# Side-chain replacements in a minibinder against a Microbacterium ACT domain protein

The surface covered by the binder consists of two helical stretches and their adjoining loops, where leucine and alanine side chains lie alongside acidic aspartates. It belongs to an ACT domain-containing protein from Microbacterium.

Target sequence: MSAHVVEVVITGHLGPTLSCALDRYDVADRDDGTTSITGLLEDRSELRGLLGVLDDLDIEVVSVNRVTPA

Starting minibinder, 79 residues: SPFGEARNYSPAMLREARAFFTRQAEAVRGDKALAASIRELIGLIERVMEKPTEPLHRLLQNAIQYVDALIAEWRRRNN

The two are predicted to dock like this:
Amino acid sequence: MSAHVVEVVITGHLGPTLSCALDRYDVADRDDGTTSITGLLEDRSELRGLLGVLDDLDIEVVSVNRVTPA
Amino acid sequence: SPFGEARNYSPAMLREARAFFTRQAEAVRGDKALAASIRELIGLIERVMEKPTEPLHRLLQNAIQYVDALIAEWRRRNN
């Protein structure tokens, strides 16, 4: 199974502490009040782990998008 | 702080970390960005107290290390 670039969009913004603590991801605020968390994930268990952390923090996920390498 | 080196956070250690960072946030309140970062960390500590899962412990360790570095820089500028 190949690694995939995944973008998870959440409602609201993360502060710099949580953004930096998510050190495997690129965390970018958007003007529409959402935040993009993007990373290269090797399998579904890594994605499930990220979503679990967001759920444990009561953070609402807007979308999960995958980018498949050509 | 010694909290950033812990691999596991007992309930007692979480309470001590919360108290420590609460005092740090009060000490640096002239720096609003730093105080906000410390309060964000305090919020995470409280979440770990409620849901002590392994992924949250790792996130907390990373967050503590980040805030420790910010406080150290602040102390150099102000002390």
């Amino acid at each position: 199974m190949s690694a995939h670039v995944v973008e998870v969009v959440i409602t609201g913004h993360l502060g710099p502490t949580l953004s930096c603590a998510l050190d495997r991801y690129d965390v970018a605020d958007r003007d529409d009040g959402t935040t993009s968390i993007t990373g290269l994930l090797e399998d579904r268990s890594e994605l499930r782990g990220l979503l679990g952390v967001l759920d444990d923090l009561d953070i609402e996920v807007v979308s999960v998008n995958r980018v498949t390498p050509a | 702080s010694p909290f950033g080196e812990a691999r596991n956070y007992s309930p007692a250690m979480l309470r001590e970390a919360r108290a420590f960072f609460t005092r740090q946030a009060e000490a640096v309140r002239g720096d609003k960005a730093l105080a906000a970062s410390i309060r964000e960390l305090i919020g995470l500590i409280e979440r770990v107290m409620e849901k002590p899962t392994e992924p949250l412990h790792r996130l907390l360790q990373n967050a503590i290390q980040y805030v420790d570095a910010l406080i150290a820089e602040w102390r150099r500028r102000n002390n």

The binder meets this surface with its second and third helices and the loop between them. All structures and outcomes here are computed, and none has been tested experimentally. Replaced residues always belong to the binder.

## 1. Leu44Phe, Arg47Glu, Thr53Pro, Leu56Phe

Leu44 rests on target Leu18, and Arg47 forms a salt bridge with target Asp58. Thr53 hydrogen-bonds to target Asp56, while Leu56 lies against target Asp56 and Leu57. With these replacements, predicted binding deteriorates sharply versus the starting design. No reliable bound arrangement emerges, plausibly because glutamate faces a like charge and proline cannot donate a hydrogen bond.

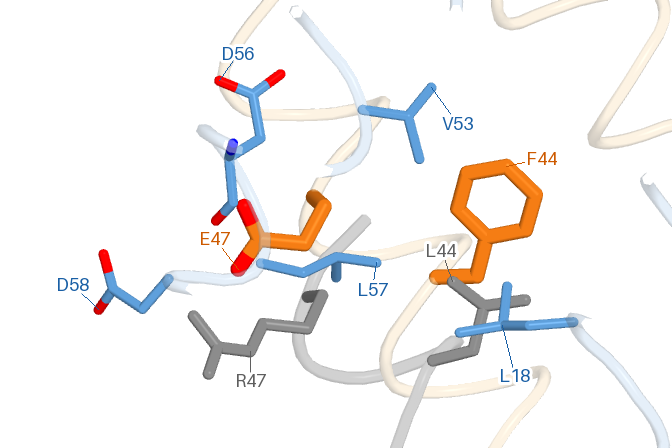
Arg47Glu and Leu44Phe, with old side chains gray, new ones orange, and target residues including Leu18 and Asp58 blue. In every panel, a dashed line is a polar contact in that particular model; a bond that most other predictions lack is treated as absent in the text.

## 2. Glu40Gln, Arg47Gln, Ala63Leu, Val67Gln

Glu40 hydrogen-bonds to the target backbone at Gly15, Thr17 and Leu18, Arg47 pairs with target Asp58, and Ala63 and Val67 graze target Thr17. The modelled interaction loses much strength against the starting design, and the binder's placement becomes uncertain. Lost charge may be responsible, since a carboxylate suits the exposed backbone amides at the start of a helix.

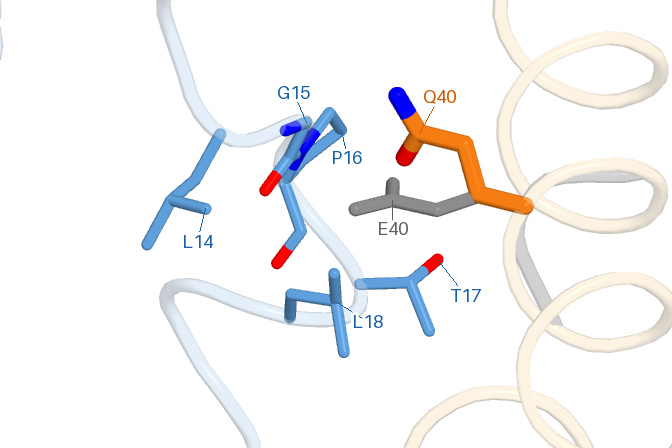
Glu40Gln, overlaid on the earlier pose, beside target Gly15, Thr17 and Leu18.

## 3. Lys51Asn, Arg58Met, Asn62Ser, Ala63Gly

Lys51 leans on target Asp56, Asn62 hydrogen-bonds to the backbone of target Ala21, Ala63 brushes that alanine, and Arg58 has no lasting contact. For this binder, the replacements are predicted to hinder binding. Asn51 gains a hydrogen bond to target Asp56, but Ser62 loses the backbone bond, and glycine may loosen the third helix.

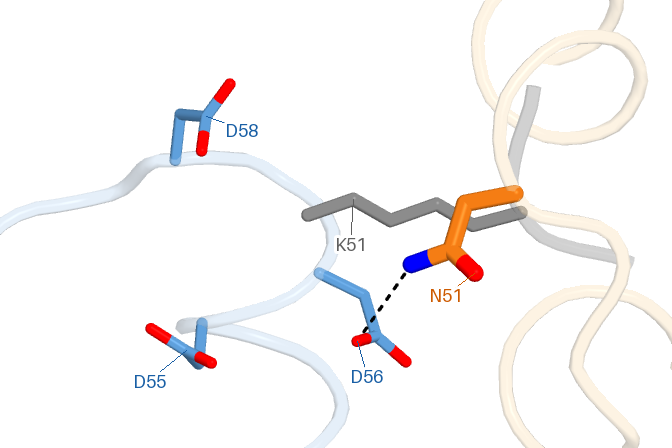
Lys51Asn near target Asp55, Asp56 and Asp58.

## 4. Ser37Thr, Glu40Ala, Leu44Phe, Pro55Arg

Ser37 and Glu40 hydrogen-bond to target Thr17, Leu44 meets target Leu18, and Pro55 skims target Val53. Computed binding deteriorates versus the starting design. Thr37 keeps its backbone bond, Phe44 additionally reaches target Leu57, and Arg55 lies against target Gly52 and Val53. These gains apparently cannot offset the hydrogen bonds lost with Ala40.

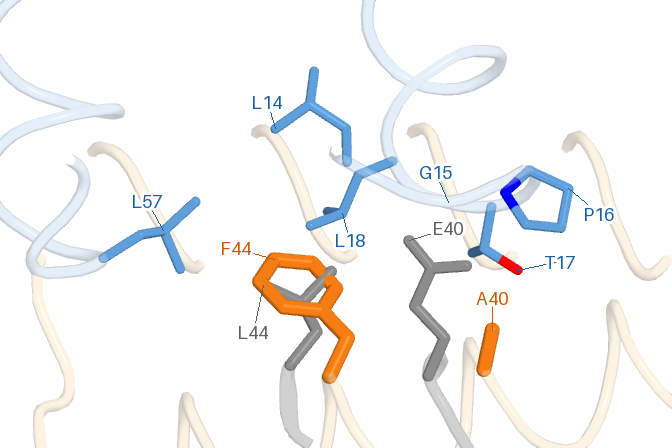
Glu40Ala and Leu44Phe with target Thr17, Leu18 and Leu57.

## 5. Glu40Leu, Arg47Ile, Thr53His, Tyr66Trp

Glu40 and Arg47 hydrogen-bond to the target backbone, Thr53 bonds to target Asp56, and Tyr66 covers target Pro16, Thr17 and Cys20. The predicted interaction is far weaker than that of the starting design. No dependable complex forms, probably in part because leucine and isoleucine side chains cannot hydrogen-bond.

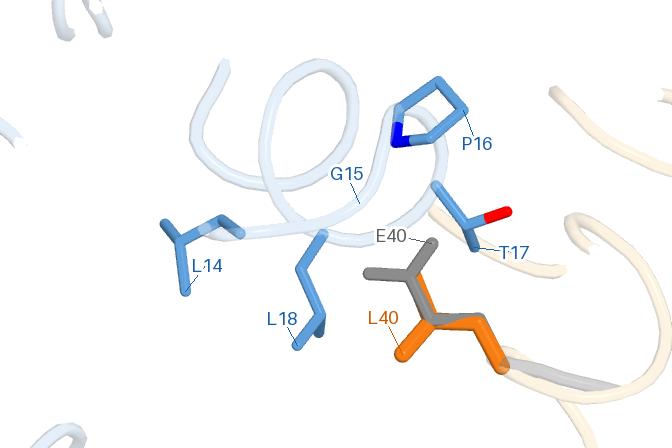
Glu40Leu, superimposed on the earlier pose, near target Gly15, Thr17 and Leu18.

## 6. Leu41Tyr, Asn62Asp, Ala63Leu, Tyr66Phe

Leu41 and Ala63 lightly touch target Thr17, Tyr66 sits against it, and Asn62 bonds to target Ala21. These replacements are expected to hinder binding. Tyr41, Leu63 and Phe66 all contact target Thr17, but Asp62 disengages, and binder Leu44 and Leu59 leave target Leu18. The added bulk may lever the central leucines away.

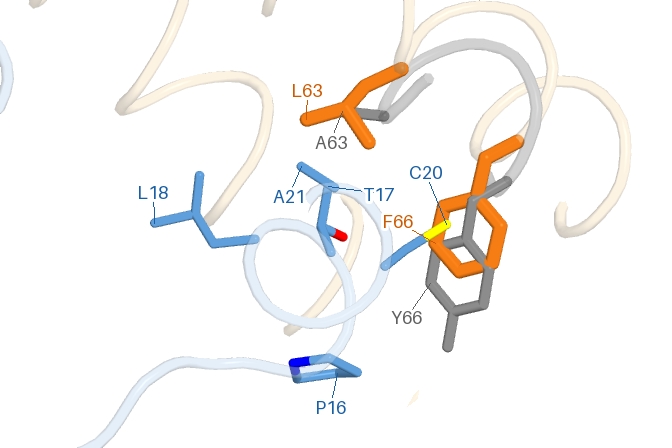
Tyr66Phe and Ala63Leu beside target Thr17, Cys20 and Ala21.

## 7. Glu40Arg, Leu41Met, Lys51Val, Tyr66Gln

Glu40, Tyr66 and, marginally, Leu41 touch target Thr17, while Lys51 meets target Asp56. Predicted binding deteriorates greatly versus the starting design, with no trustworthy pose. A positive arginine is probably a poor partner for the backbone amides that glutamate engages.

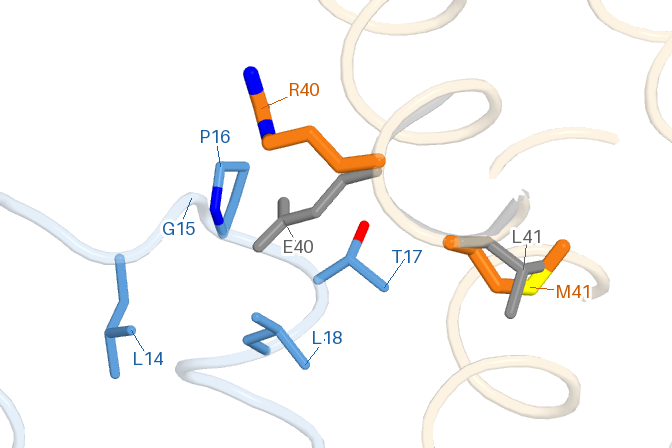
Glu40Arg and Leu41Met, overlaid on the earlier pose, near target Gly15 to Leu18.

## 8. Glu40Lys, Leu44Val, Thr53Leu, Tyr66His

Glu40 and Leu44 contact target Leu18, Thr53 bonds to target Asp56, and Tyr66 reaches target Cys20. The modelled interaction loses considerable strength against the starting design, leaving the new contacts undefined. Charge reversal at position 40 is again a likely contributor, as is loss of the threonine hydroxyl.

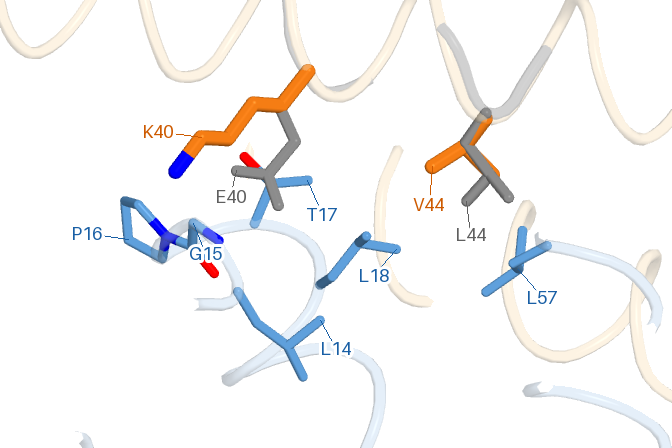
Glu40Lys and Leu44Val, placed on the earlier pose, with target Thr17, Leu18 and Leu57.

## 9. Leu41His, Pro55Val, Asn62Arg, Tyr66His

Leu41 and Pro55 graze target Thr17 and Val53 respectively, Asn62 bonds to target Ala21, and Tyr66 covers target Pro16, Thr17 and Cys20. For this binder, the combination severely hinders predicted binding. No credible placement results, so contacts cannot show which replacement is responsible.

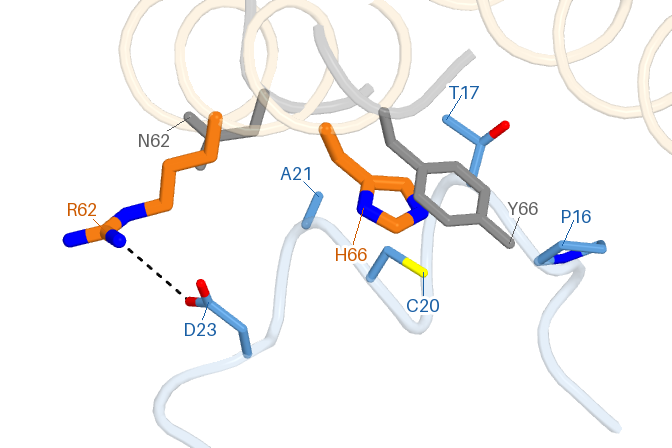
Tyr66His and Asn62Arg near target Cys20, Ala21 and Asp23.

## 10. Ser37Gln, His57Met, Asn62Lys, Tyr66His

Ser37 makes a backbone hydrogen bond to target Thr17, Asn62 bonds to target Ala21, Tyr66 covers target Pro16, Thr17 and Cys20, and His57 has no stable contact. Predicted binding improves over the starting design, and all four replacements are carried forward.

Gln37 keeps the backbone bond and adds contact with target Pro16, while His66 stays against target Thr17 and Cys20. Lys62 gives up the hydrogen bond but still touches target Ala21 and forms a salt bridge with target Asp23. The new charge pair and proline contact are plausible sources of the gain, although neither is tested alone.

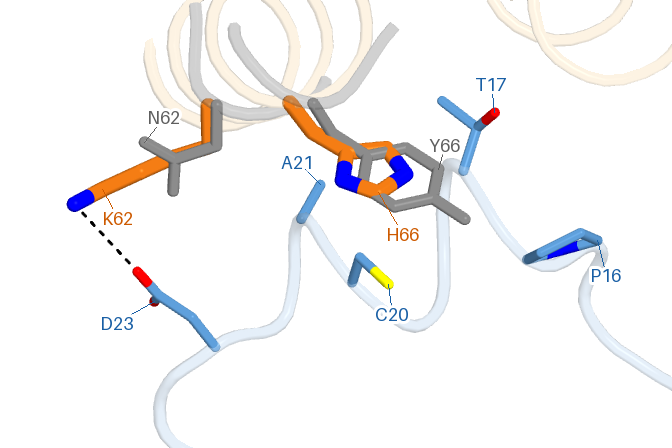
Tyr66His and Asn62Lys near target Cys20, Ala21 and Asp23.

## 11. Gln37Tyr, Leu41Met, Lys51Arg, Leu59Met

Gln37 rests on target Pro16, Leu41 brushes target Thr17, and Lys51 pairs with target Asp56. Leu59 nestles among target Leu18, Ala21 and Leu22. The computed interaction loses much strength against the best design so far, and its geometry is uncertain. Methionine may fit the hydrophobic patch less well, but contacts do not establish a cause.

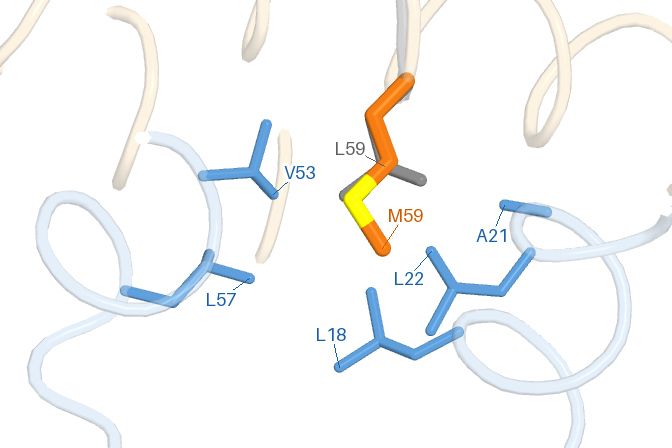
Leu59Met among target Leu18, Ala21 and Leu22.

## 12. Gln37Lys, Glu40Phe, Leu44Phe, Leu56Pro

Gln37, Glu40 and Leu44 line the target from Gly15 to Leu18, and Leu56 contacts target Asp56 and Leu57. The replacements are predicted to hinder binding greatly, and no reliable complex emerges. Phe40 cannot accept the backbone hydrogen bonds, and proline may distort the third helix.

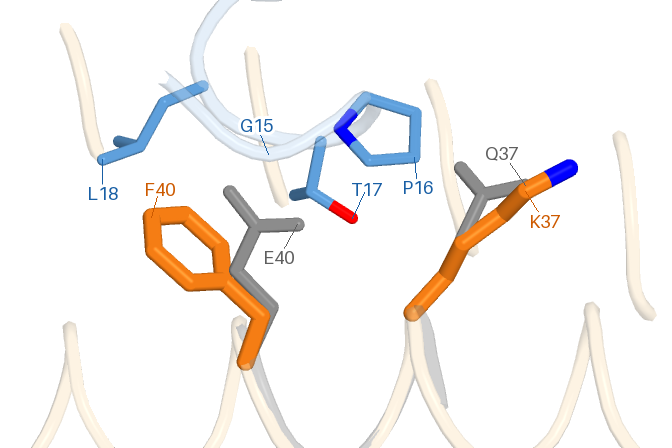
Glu40Phe and Gln37Lys, overlaid on the earlier pose, beside target Gly15 to Leu18.

## 13. Leu41Met, Leu44Ile, Arg47Gln, Ala63His

Leu41 and Ala63 skim target Thr17, and Leu44 meets target Leu18. Arg47 engages both target Asp58 and the backbone of target Leu57. Modelled binding deteriorates steeply versus the best design so far. The pose is unresolved even with binder Glu40 intact, possibly because glutamine cannot sustain the salt bridge.

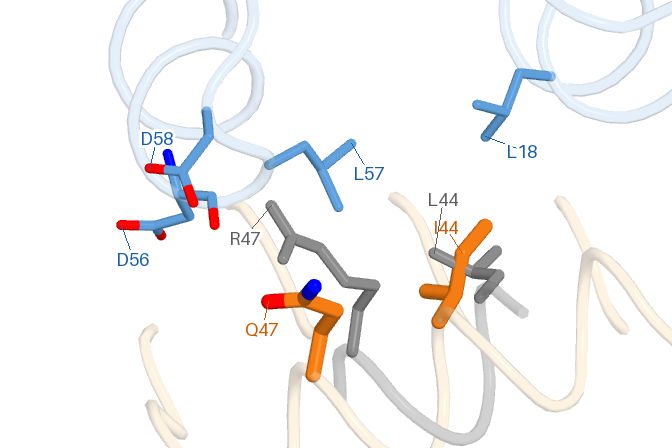
Arg47Gln and Leu44Ile with target Leu18, Leu57 and Asp58.

## 14. Glu40Asn, Leu56Tyr, Ala63Phe, His66Phe

Glu40 bonds to the target backbone, Leu56 meets target Asp56 and Leu57, Ala63 grazes target Ala21, and His66 touches target Thr17 and Cys20. The predicted interaction is much weaker than that of the best design so far, with no settled placement. Asparagine is shorter than glutamate and uncharged, and the new rings may crowd the interface.

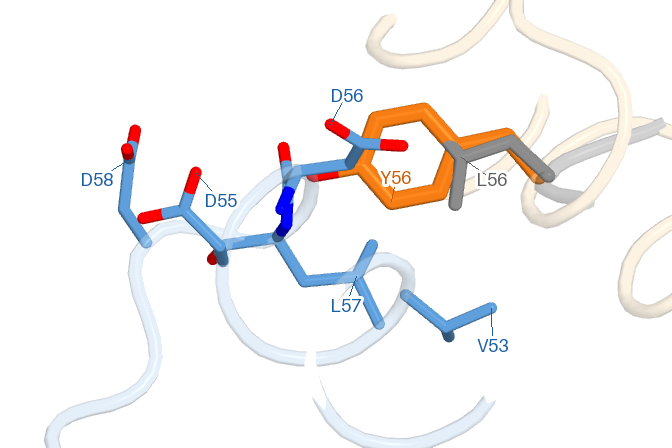
Leu56Tyr, superimposed on the earlier pose, near target Val53, Asp56 and Leu57.

## 15. Pro2Asn, Phe20Tyr, Phe21Tyr, Ala33Ser

Pro2 lies in a loop, Phe20 and Phe21 in the first helix, and Ala33 in the second, and none consistently touches the target. For this binder, the replacements are predicted to help binding, and all are carried forward. The new residues also lack steady target contacts, so the interface does not explain the gain. An indirect effect on the binder's fold is possible.

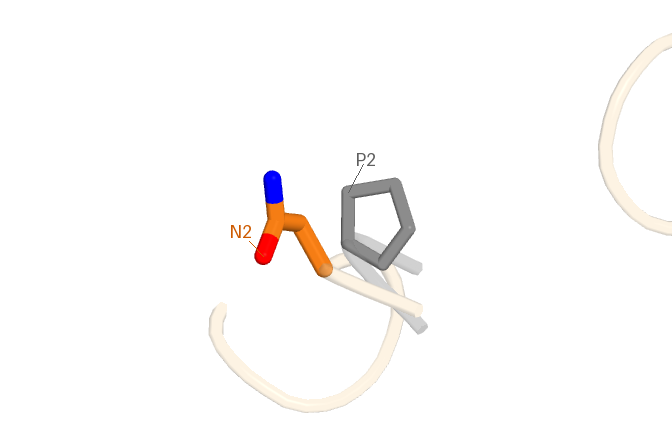
Pro2Asn, with no target residue near enough to draw.

## 16. Glu40Arg, Leu56Phe, Ala63Gly, Val67Ile

Glu40 bonds to the target backbone around Thr17, which Ala63 and Val67 only brush, and Leu56 meets target Asp56 and Leu57. Predicted binding deteriorates sharply versus the best design so far. No dependable pose remains, again consistent with a preference for negative charge at position 40.

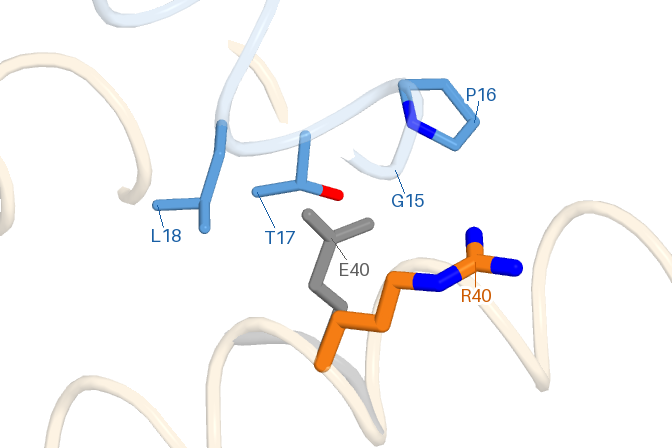
Glu40Arg, placed on the earlier pose, beside target Gly15 to Leu18.

## 17. Gln37Asn, Leu56Ile, Leu59Ile, Lys62Asp

Gln37 touches target Pro16, Leu56 meets target Asp56 and Leu57, Leu59 covers target Leu18, Ala21 and Leu22, and Lys62 pairs with target Asp23. The modelled interaction loses much strength against the best design so far.

Asn37 adds a hydrogen bond to target Thr17, but Ile56 scarcely reaches the target, Ile59 shifts to target Leu22 and Val53, and Asp62 sits near target Asp23. Charge repulsion and the poorer fit of β-branched side chains probably both contribute.

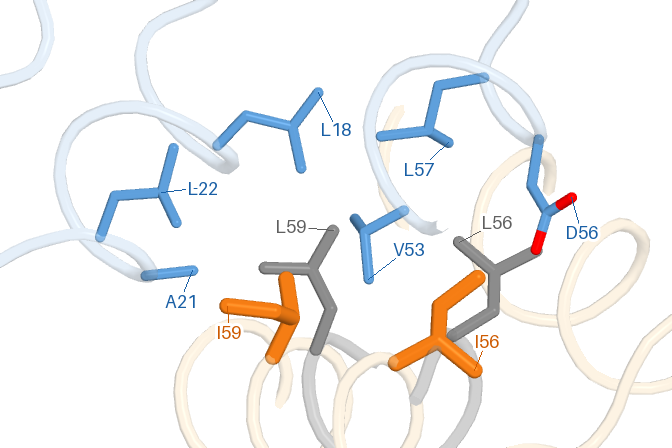
Leu59Ile and Leu56Ile with target Leu18, Leu22, Val53 and Leu57.

## What the target wants from a binder

The best design overall is design 15, with far better predicted binding than the start. It carries Pro2Asn, Phe20Tyr, Phe21Tyr, Ala33Ser, Ser37Gln, His57Met, Asn62Lys and Tyr66His.

Final sequence: SNFGEARNYSPAMLREARAYYTRQAEAVRGDKSLAAQIRELIGLIERVMEKPTEPLMRLLQKAIQHVDALIAEWRRRNN

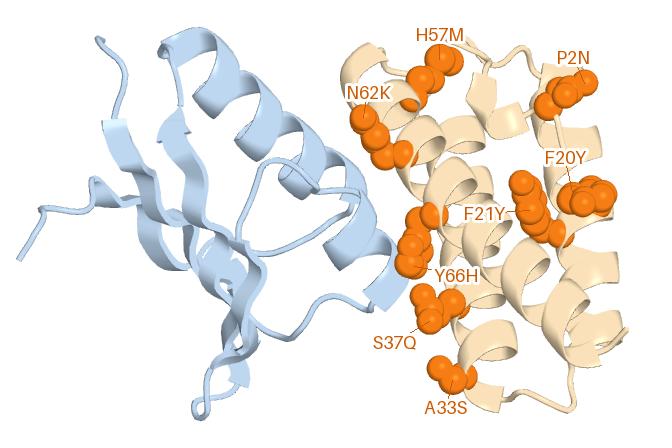
The final complex, with the target pale blue, the binder pale orange, and side chains that differ from the start as orange spheres.

Because replacements come in groups, individual roles remain inferences. The predictions favor glutamate at binder position 40, facing the target backbone at Gly15, Thr17 and Leu18, and every design that replaces it fares worse. They favor binder leucines at 44, 56 and 59 over the hydrophobic patch formed by target Leu18, Ala21, Leu22 and Leu57. The acidic rim suits positive or hydrogen-bonding partners: binder Arg47 for target Asp58, Lys51 and Thr53 for target Asp56, and Lys62 for target Asp23. Binder Gln37 and His66 cover the edge at target Pro16, Thr17 and Cys20.

The predictions disfavor acidic residues at 47 or 62, reshaped central leucines, and bulky side chains at 41 or 63. Positive charge at 62 is no guarantee by itself, since the design with arginine there fares badly.